# Antibody variants against a bacterial DUF2513 domain-containing protein

The antibody Fv covered a surface of a bacterial DUF2513 domain-containing protein made up of a methionine-bearing loop, its flanking strands and an acidic patch on a helix. All structures and binding effects described here were computed, and none was measured.

Target sequence: MKLNPDCIRDILITVESMEYNTAYTLTKLCTQLPSYSEEELNYHCLQLIDAGLLNAKAINVMGQISPQLWRIFDLTYPGHQFLADVRSDTTWNKTKKIAKNVGSESLHALKDIAVGVVTAAIQNQFGSH

Starting antibody: VH: QVQLQESGAELVRPGASVKLSCKASGYTFTSYAMNWVKQRPGQGLEWIGNIFPRSGGTNYNQKFKDKATLTVDKSSNTAYIQLSSPTSEDSAVYYCTRWSSGPPYWGQGTTLTVSA VL: DIQLTQSPALMSASPGEKVTMTCSASSSVDFIYWYQQKPRSSPKPWIYLTSDLVSGVPARFSGSGSGTSYSLTISSMEAEDAATYYCQQLMRDPSTFGGGTKLELK

Predicted complex (target, then binder):
Amino acid sequence: MKLNPDCIRDILITVESMEYNTAYTLTKLCTQLPSYSEEELNYHCLQLIDAGLLNAKAINVMGQISPQLWRIFDLTYPGHQFLADVRSDTTWNKTKKIAKNVGSESLHALKDIAVGVVTAAIQNQFGSH
Amino acid sequence: QVQLQESGAELVRPGASVKLSCKASGYTFTSYAMNWVKQRPGQGLEWIGNIFPRSGGTNYNQKFKDKATLTVDKSSNTAYIQLSSPTSEDSAVYYCTRWSSGPPYWGQGTTLTVSA
Amino acid sequence: DIQLTQSPALMSASPGEKVTMTCSASSSVDFIYWYQQKPRSSPKPWIYLTSDLVSGVPARFSGSGSGTSYSLTISSMEAEDAATYYCQQLMRDPSTFGGGTKLELK
């Protein structure tokens, strides 16, 4: 399945909004994000787990080809950092535009570009003294 | 919103092959195996086997490999179980069911009666 | 094949009593599913992945366990809870079911 950057950010925002000491099932995540299919949300959760951005567990049961998300517990520390960089639509849209222009919308590239966009914004606030 | 709708009750004579159906809706049919389960009166539940609709690949419980044949029609999102040479031991309720890391979904069951 | 043994096969409880029934696996499984079945009715999914209640199941029900030992608990028996309960493992091929625990109202 092709990576959808907006789905990634939407999952991270939703997970950040979870009450402390709670967990989401895949069904609950689907209810919170109804514009994405169950398959699309599951796929992107698996990608976020592999990337170390999501503290969650996936399992295999009989009759599944791919693992399925069992529980989301929280964002990881790197997950919080990435979300902080891309939370605003302005930063996010610029990150996605740069990623598309350089021909890479991988999660690694999105993370690196987002850091660069935020760094440049911070330098503009303080470097023009 | 996941729904599994099974075919109506069947009454067959011994030896007359029978085919039961299960129509799926509310999810991507090709993404999950369809399982079949048998329940006889006074007996528990038995897994018959499953079929992966995308590939047509099947796995059978060894007890049923010579009794049941599982097929699918991807264009109609329908799974089938065919029972060969039915006997009175095949009189049961047959369920289709989809399993995942979420809640399981079950059809309403199809009663098969094999009259002596 | 993983054999699931449910205990007791038959039990009764008065309204308000705590009910606990068990499902023992012949080798380790990761999760157990539970079904409630009443006479002349289809089995109903009740608890999935050991401890998750299916939508509409009353909060007095709970599931727990790990490895080879699992249980279903009703914190306070109600008349409508009289039924047969089945456990299932679906982690290992072939999937298997327990023989059931029949719960009667005393």

HC and LC mark the antibody's heavy and light chains, each numbered sequentially, and residues without a chain label belong to the target. Each candidate was compared with the parent sequence, the best design up to that point.

## 1. LC D52Q

LC D52, in CDR-L2, formed a salt bridge with R71. With glutamine there, the candidate was predicted to bind worse. Its placement on the target was uncertain, but removing the negative charge opposite R71 was a plausible cause.

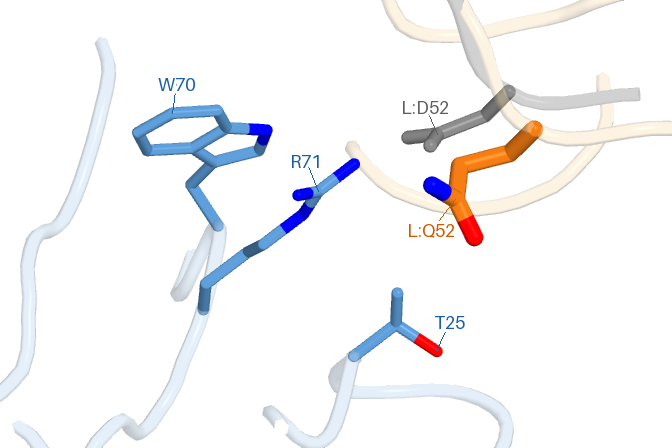
LC D52Q beside target T25, W70 and R71, with the old side chain gray, the new one orange and target residues blue. Throughout, dashed lines are the polar contacts of just the one model drawn; the discussion ignores those that don't recur across predictions.

## 2. HC F52L + HC S101Y

HC F52, in CDR-H2, lay against loop residues G63, Q64 and I65. HC S101, in CDR-H3, touched I59 and Q68 and hydrogen-bonded to Q68 and the L69 backbone. Predicted binding was about the same, and the parent sequence was kept.

The leucine reached only G63, while the tyrosine met E38, N42 and Q68 and kept the backbone bond to Q68. The L69 bond disappeared, as did one between HC A33 and G63. Gains and losses may have cancelled.

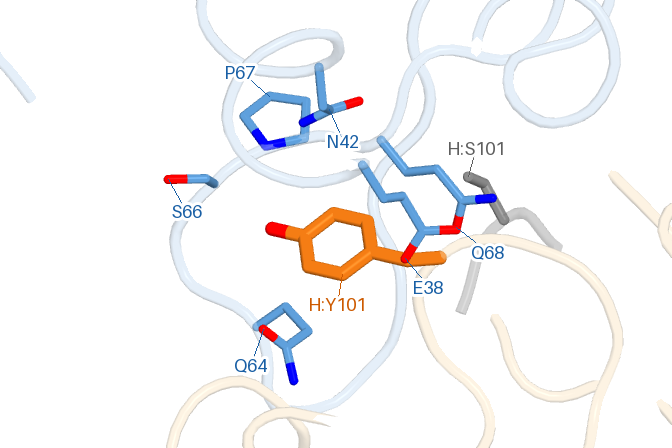
HC S101Y near target E38, N42 and Q68, with the old binder laid onto the new pose.

## 3. HC P103N

HC P103, in CDR-H3, only grazed T27. The swap produced a candidate predicted to bind far worse. No reliable complex emerged, and so slight a contact did not explain the loss. Proline restricts the backbone and may have held CDR-H3 in shape.

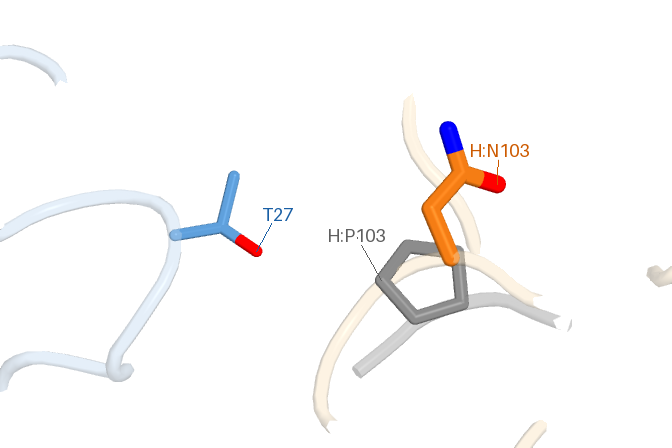
HC P103N near target T27, with the variant laid onto the earlier design's pose.

## 4. HC S101K + LC S51Q

HC S101 sat against strand residues I59, Q68 and L69, whereas LC S51, in CDR-L2, had no consistent partner. This pair was predicted to bind worse. The new contacts could not be resolved. A long, charged lysine may have fitted the serine's site poorly, although either swap could have been responsible.

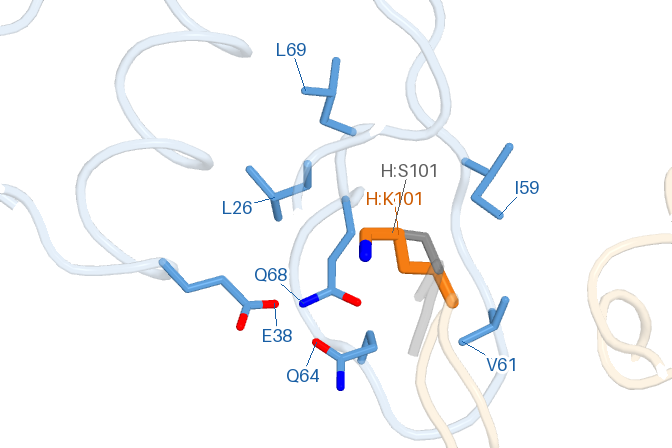
HC S101K among target residues including I59, Q68 and L69.

## 5. LC L49K + LC S95T

LC L49, in CDR-L2, rested on I59 and W70, and LC S95, in CDR-L3, on M62. The candidate was predicted to bind far worse and had no dependable placement. Putting a charge against two hydrophobic side chains was a likely cost, and the branched threonine may also have crowded M62.

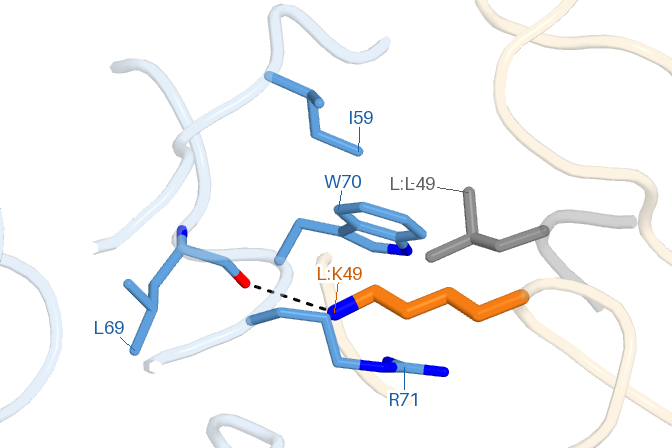
LC L49K beside target I59, L69, W70 and R71.

## 6. HC S31K + LC S95E

HC S31, in CDR-H1, hydrogen-bonded to E39 on the helix, and LC S95 bordered M62. With both serines replaced, the antibody was predicted to bind far worse. Its binding geometry remained unclear. Lysine might have complemented E39, so a carboxylate beside the nonpolar M62 was the more obvious suspect, but neither swap was tested alone.

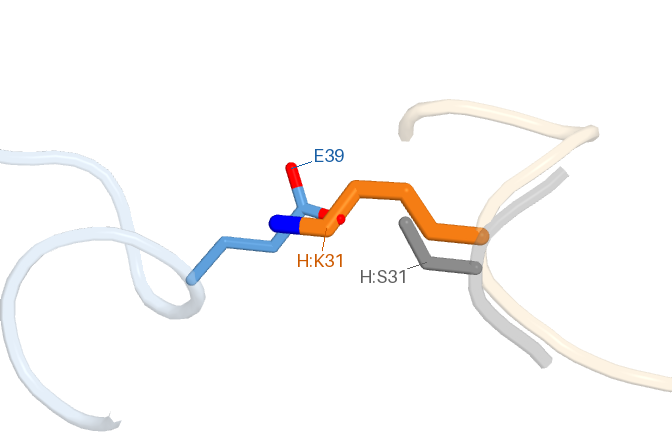
HC S31K near target E39, with the variant laid onto the earlier design's pose.

## 7. HC S31D + LC S95G

The same serines, contacting E39 and M62, became aspartate and glycine. The result was predicted to bind worse, with no well-defined complex. Aspartate may have been repelled by E39, while glycine would have left no side chain against M62.

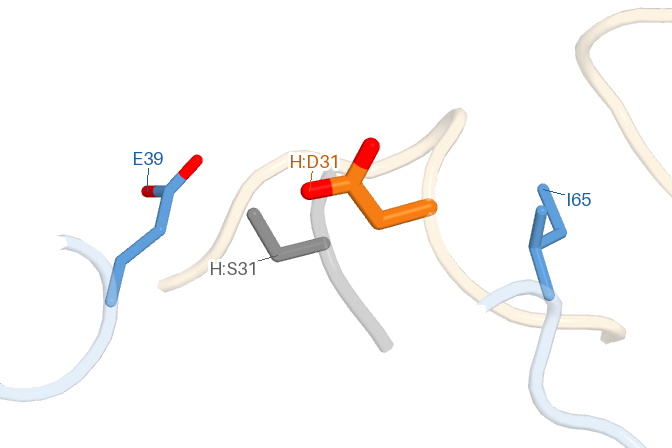
HC S31D beside target E39 and I65.

## 8. LC L90G

LC L90, in CDR-L3, leaned on V61 and shared a backbone hydrogen bond with M62. Removing its side chain left predicted binding essentially unchanged, and the swap was not retained. Glycine kept the M62 bond, although the V61 contact and the bond from HC S101 to Q68 were lost. The leucine side chain apparently contributed little.

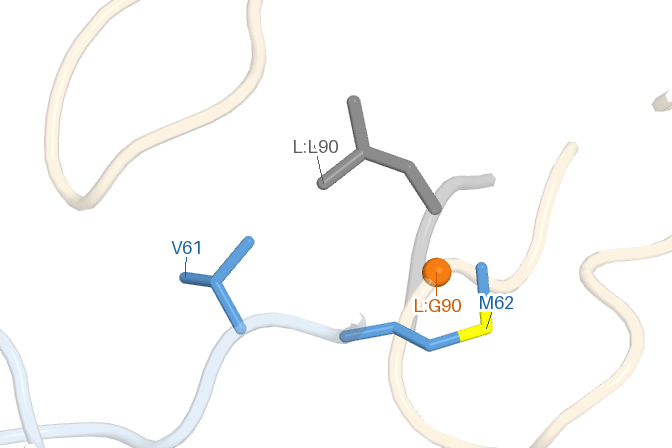
LC L90G beside target V61 and M62.

## 9. LC F31I

LC F31, in CDR-L1, covered I59 and W70. The isoleucine version was predicted to bind about as well as the parent sequence, which stayed in place.

Isoleucine touched only I59. Elsewhere, HC R98 gained a salt bridge with E38, HC S101 lost its Q68 bond and LC L49 drew away from I59. These shifts may have offset one another.

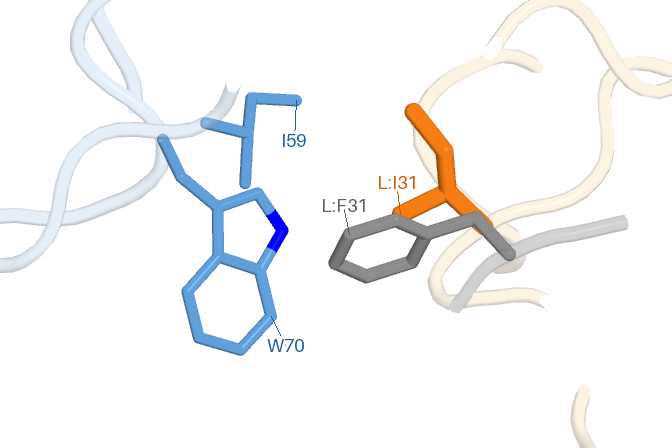
LC F31I beside target I59 and W70.

## 10. HC S101P + LC L49Y

HC S101 hydrogen-bonded to Q68 and L69, and LC L49 lay on I59 and W70. Together, the swaps gave an antibody predicted to bind worse, whose contacts could not be assigned. Proline lacks both serine's hydroxyl and a backbone NH, and tyrosine may have been too bulky for the leucine's site. Either could have accounted for the loss.

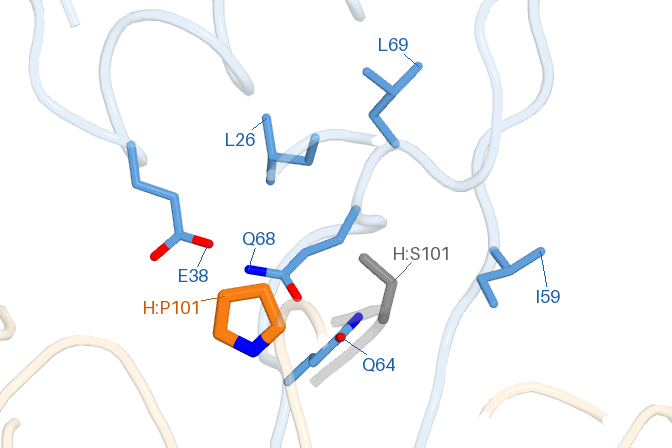
HC S101P near target I59, Q68 and L69, with the variant laid onto the earlier design's pose.

## 11. HC G57S + LC F31Y

HC G57, in CDR-H2, made no lasting contact, while LC F31 touched I59 and W70. This candidate was predicted to bind better and became the parent sequence.

The tyrosine stayed on I59, left W70 and hydrogen-bonded to the N60 backbone. HC R98 bridged to E38, while HC F52 lost G63 and I65 and HC S101 lost its Q68 bond. Since the same bridge had appeared in candidate 9 without a net gain, the N60 bond was the likelier explanation. HC S57 found no steady partner, but an indirect contribution remained possible.

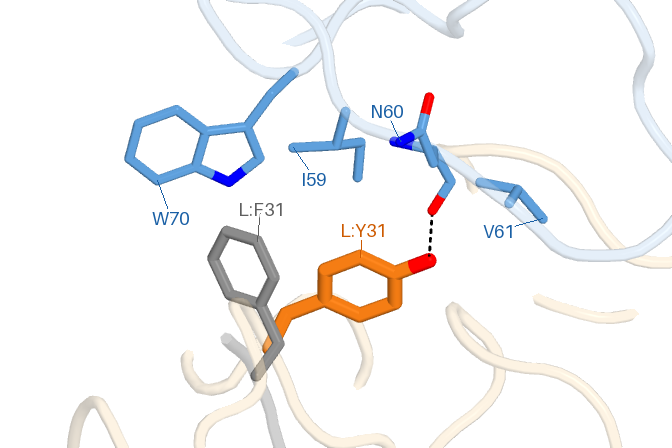
LC F31Y beside target I59, N60, V61 and W70.

## 12. HC S31R + LC Y31W

HC S31 bonded to E39, and the newly adopted LC Y31 engaged I59 and N60. With these larger residues, the Fv was predicted to bind far worse and could not be placed reliably. Tryptophan lacks the hydroxyl that probably reached N60, and either new side chain may have been hard to accommodate.

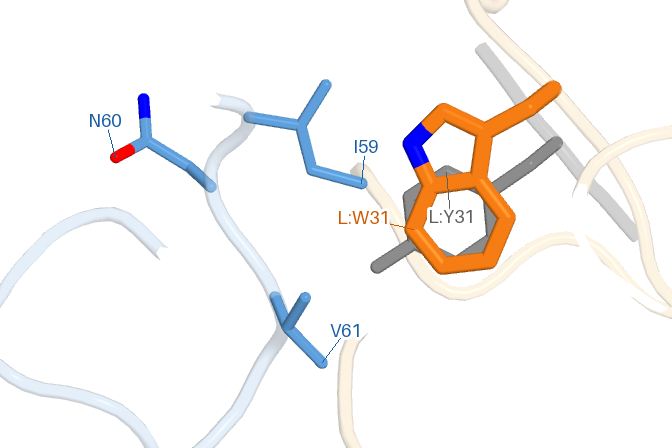
LC Y31W beside target I59, N60 and V61.

## 13. HC Y32V

HC Y32, in CDR-H1, hydrogen-bonded to E38. The valine variant was predicted to bind better, and the swap was carried forward.

Valine gave up E38 and settled against Q64. HC F52 regained G63 and I65, while HC T28 lost its bond to E39. The smaller residue may have let the heavy chain fit the target loop more closely, outweighing the lost hydrogen bonds.

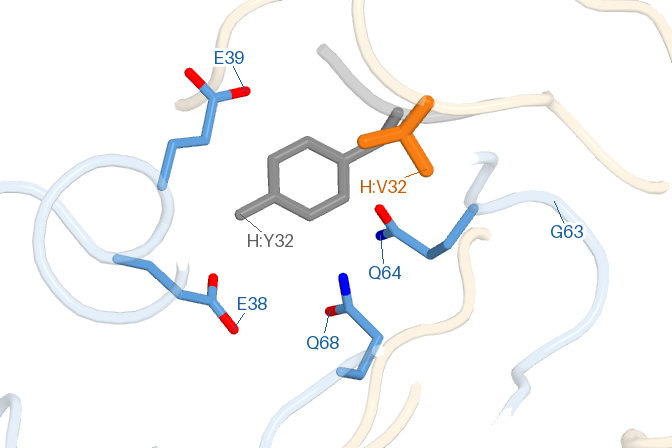
HC Y32V among target E38, E39, G63, Q64 and Q68.

## 14. LC M91Q + LC R92K

In the parent sequence, these CDR-L3 residues lay at the edge of contact, LC M91 with N60 and M62, and LC R92 with M62. The candidate was predicted to bind better, so both swaps were kept.

LC Q91 bonded to N60 through its own backbone, and LC K92 still only brushed M62. A small adjustment of CDR-L3 may have allowed the new bond, though neither swap could be credited separately.

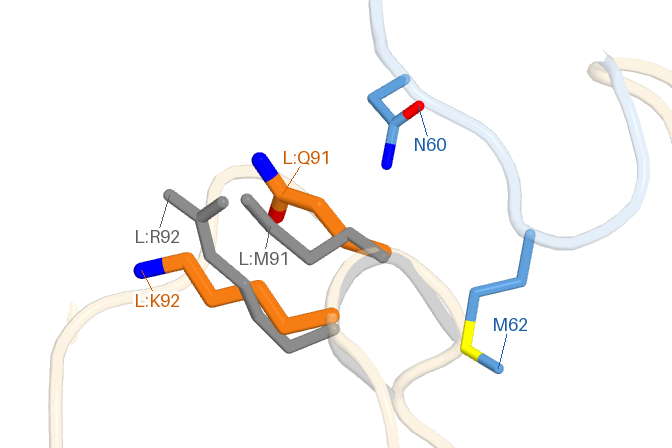
LC M91Q + LC R92K beside target N60 and M62.

## 15. HC W99L + LC L49I

HC W99, in CDR-H3, pressed against M62, and LC L49 against W70. Their backbones bonded to Q64 and R71, respectively. This combination was predicted to bind far worse and was dropped.

HC L99 kept the Q64 bond but lost M62. LC I49 touched I59 and W70 without the R71 bond. Hydrogen bonds from HC S31 to E39 and LC S51 to R71 also vanished, along with the HC F52 contact with I65. New contacts from HC S101 to I59 and LC D52 to W70 evidently did not compensate. Taking the large ring off M62 was a plausible cause, as was the disturbance around R71.

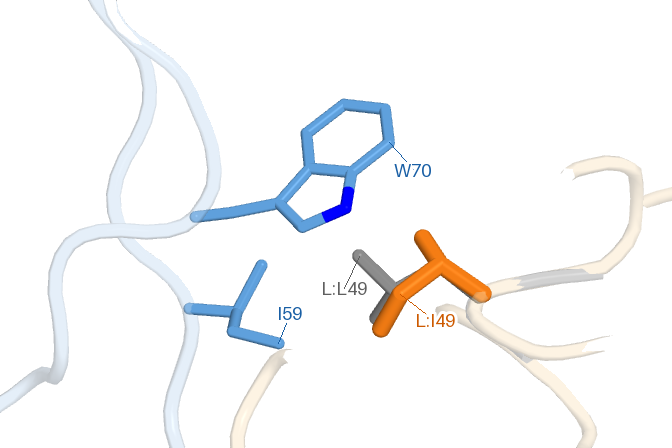
LC L49I near target I59 and W70, with the old binder laid onto the new pose.

## 16. HC S31H + LC L90F

HC S31 hydrogen-bonded to E39, while LC L90 touched V61 and paired with the M62 backbone. With rings at both positions, the antibody was predicted to bind better and replaced the parent sequence.

Those contacts all survived. Histidine added packing against E39, phenylalanine extended onto M62, and framework residue LC Y48 gained packing and a hydrogen bond with T25. Broader contact without loss of existing bonds probably helped, although each swap's share was unknown.

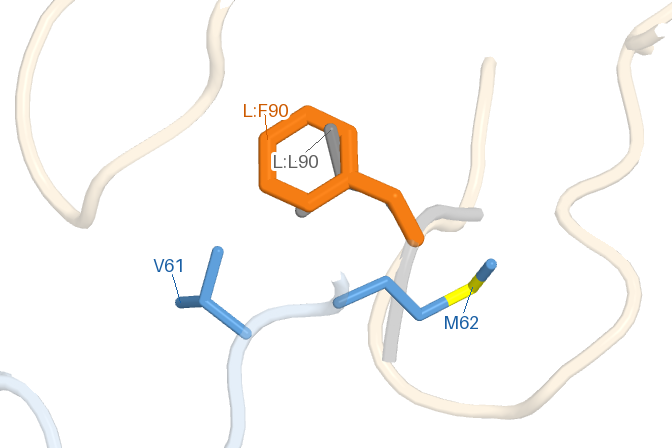
LC L90F beside target V61 and M62.

## Final design and the target's preferences

Candidate 16 was the best overall and was predicted to bind far better than the starting antibody, with a confidently modelled interface. It carried HC S31H + HC Y32V + HC G57S + LC F31Y + LC L90F + LC M91Q + LC R92K.

Final antibody: VH: QVQLQESGAELVRPGASVKLSCKASGYTFTHVAMNWVKQRPGQGLEWIGNIFPRSGSTNYNQKFKDKATLTVDKSSNTAYIQLSSPTSEDSAVYYCTRWSSGPPYWGQGTTLTVSA VL: DIQLTQSPALMSASPGEKVTMTCSASSSVDYIYWYQQKPRSSPKPWIYLTSDLVSGVPARFSGSGSGTSYSLTISSMEAEDAATYYCQQFQKDPSTFGGGTKLELK

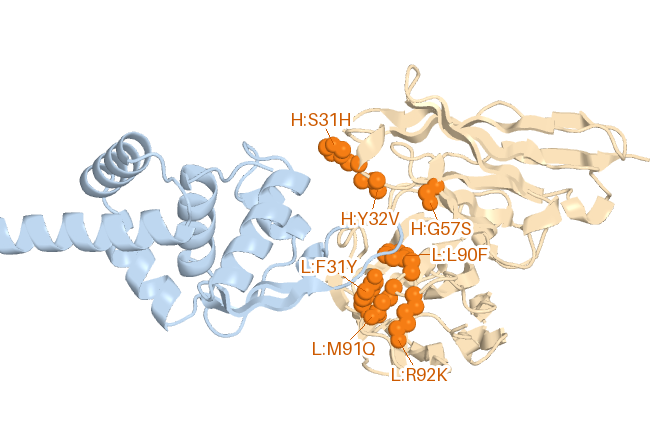
The whole final complex, with the target pale blue, the binder pale orange and side chains that differ from the start as orange spheres.

The predictions favored a binder that enclosed the loop from N60 to I65. Aromatic HC W47, HC W99 and LC F90 surrounded M62 alongside the small LC S95, while HC F52 and a compact HC V32 covered G63 to I65. Hydrogen bonds from LC Y31 and the backbones of HC A33, HC W99, LC F90 and LC Q91 secured the loop.

Around it, the favored design placed leucine at LC 49 against W70, an acid at LC 52 opposite R71, arginine at HC 98 opposite E38 and a hydrogen-bonding histidine at HC 31 beside E39. Serine at HC 101 met the strand at Q68 and L69, although tyrosine was tolerated there in one pair.

Single swaps argued against giving up HC P103 or the charge of LC D52. Less directly, paired swaps suggested avoiding charged residues at HC 31, lysine or proline at HC 101, tryptophan at LC 31, and replacement of HC W99, LC L49 or LC S95.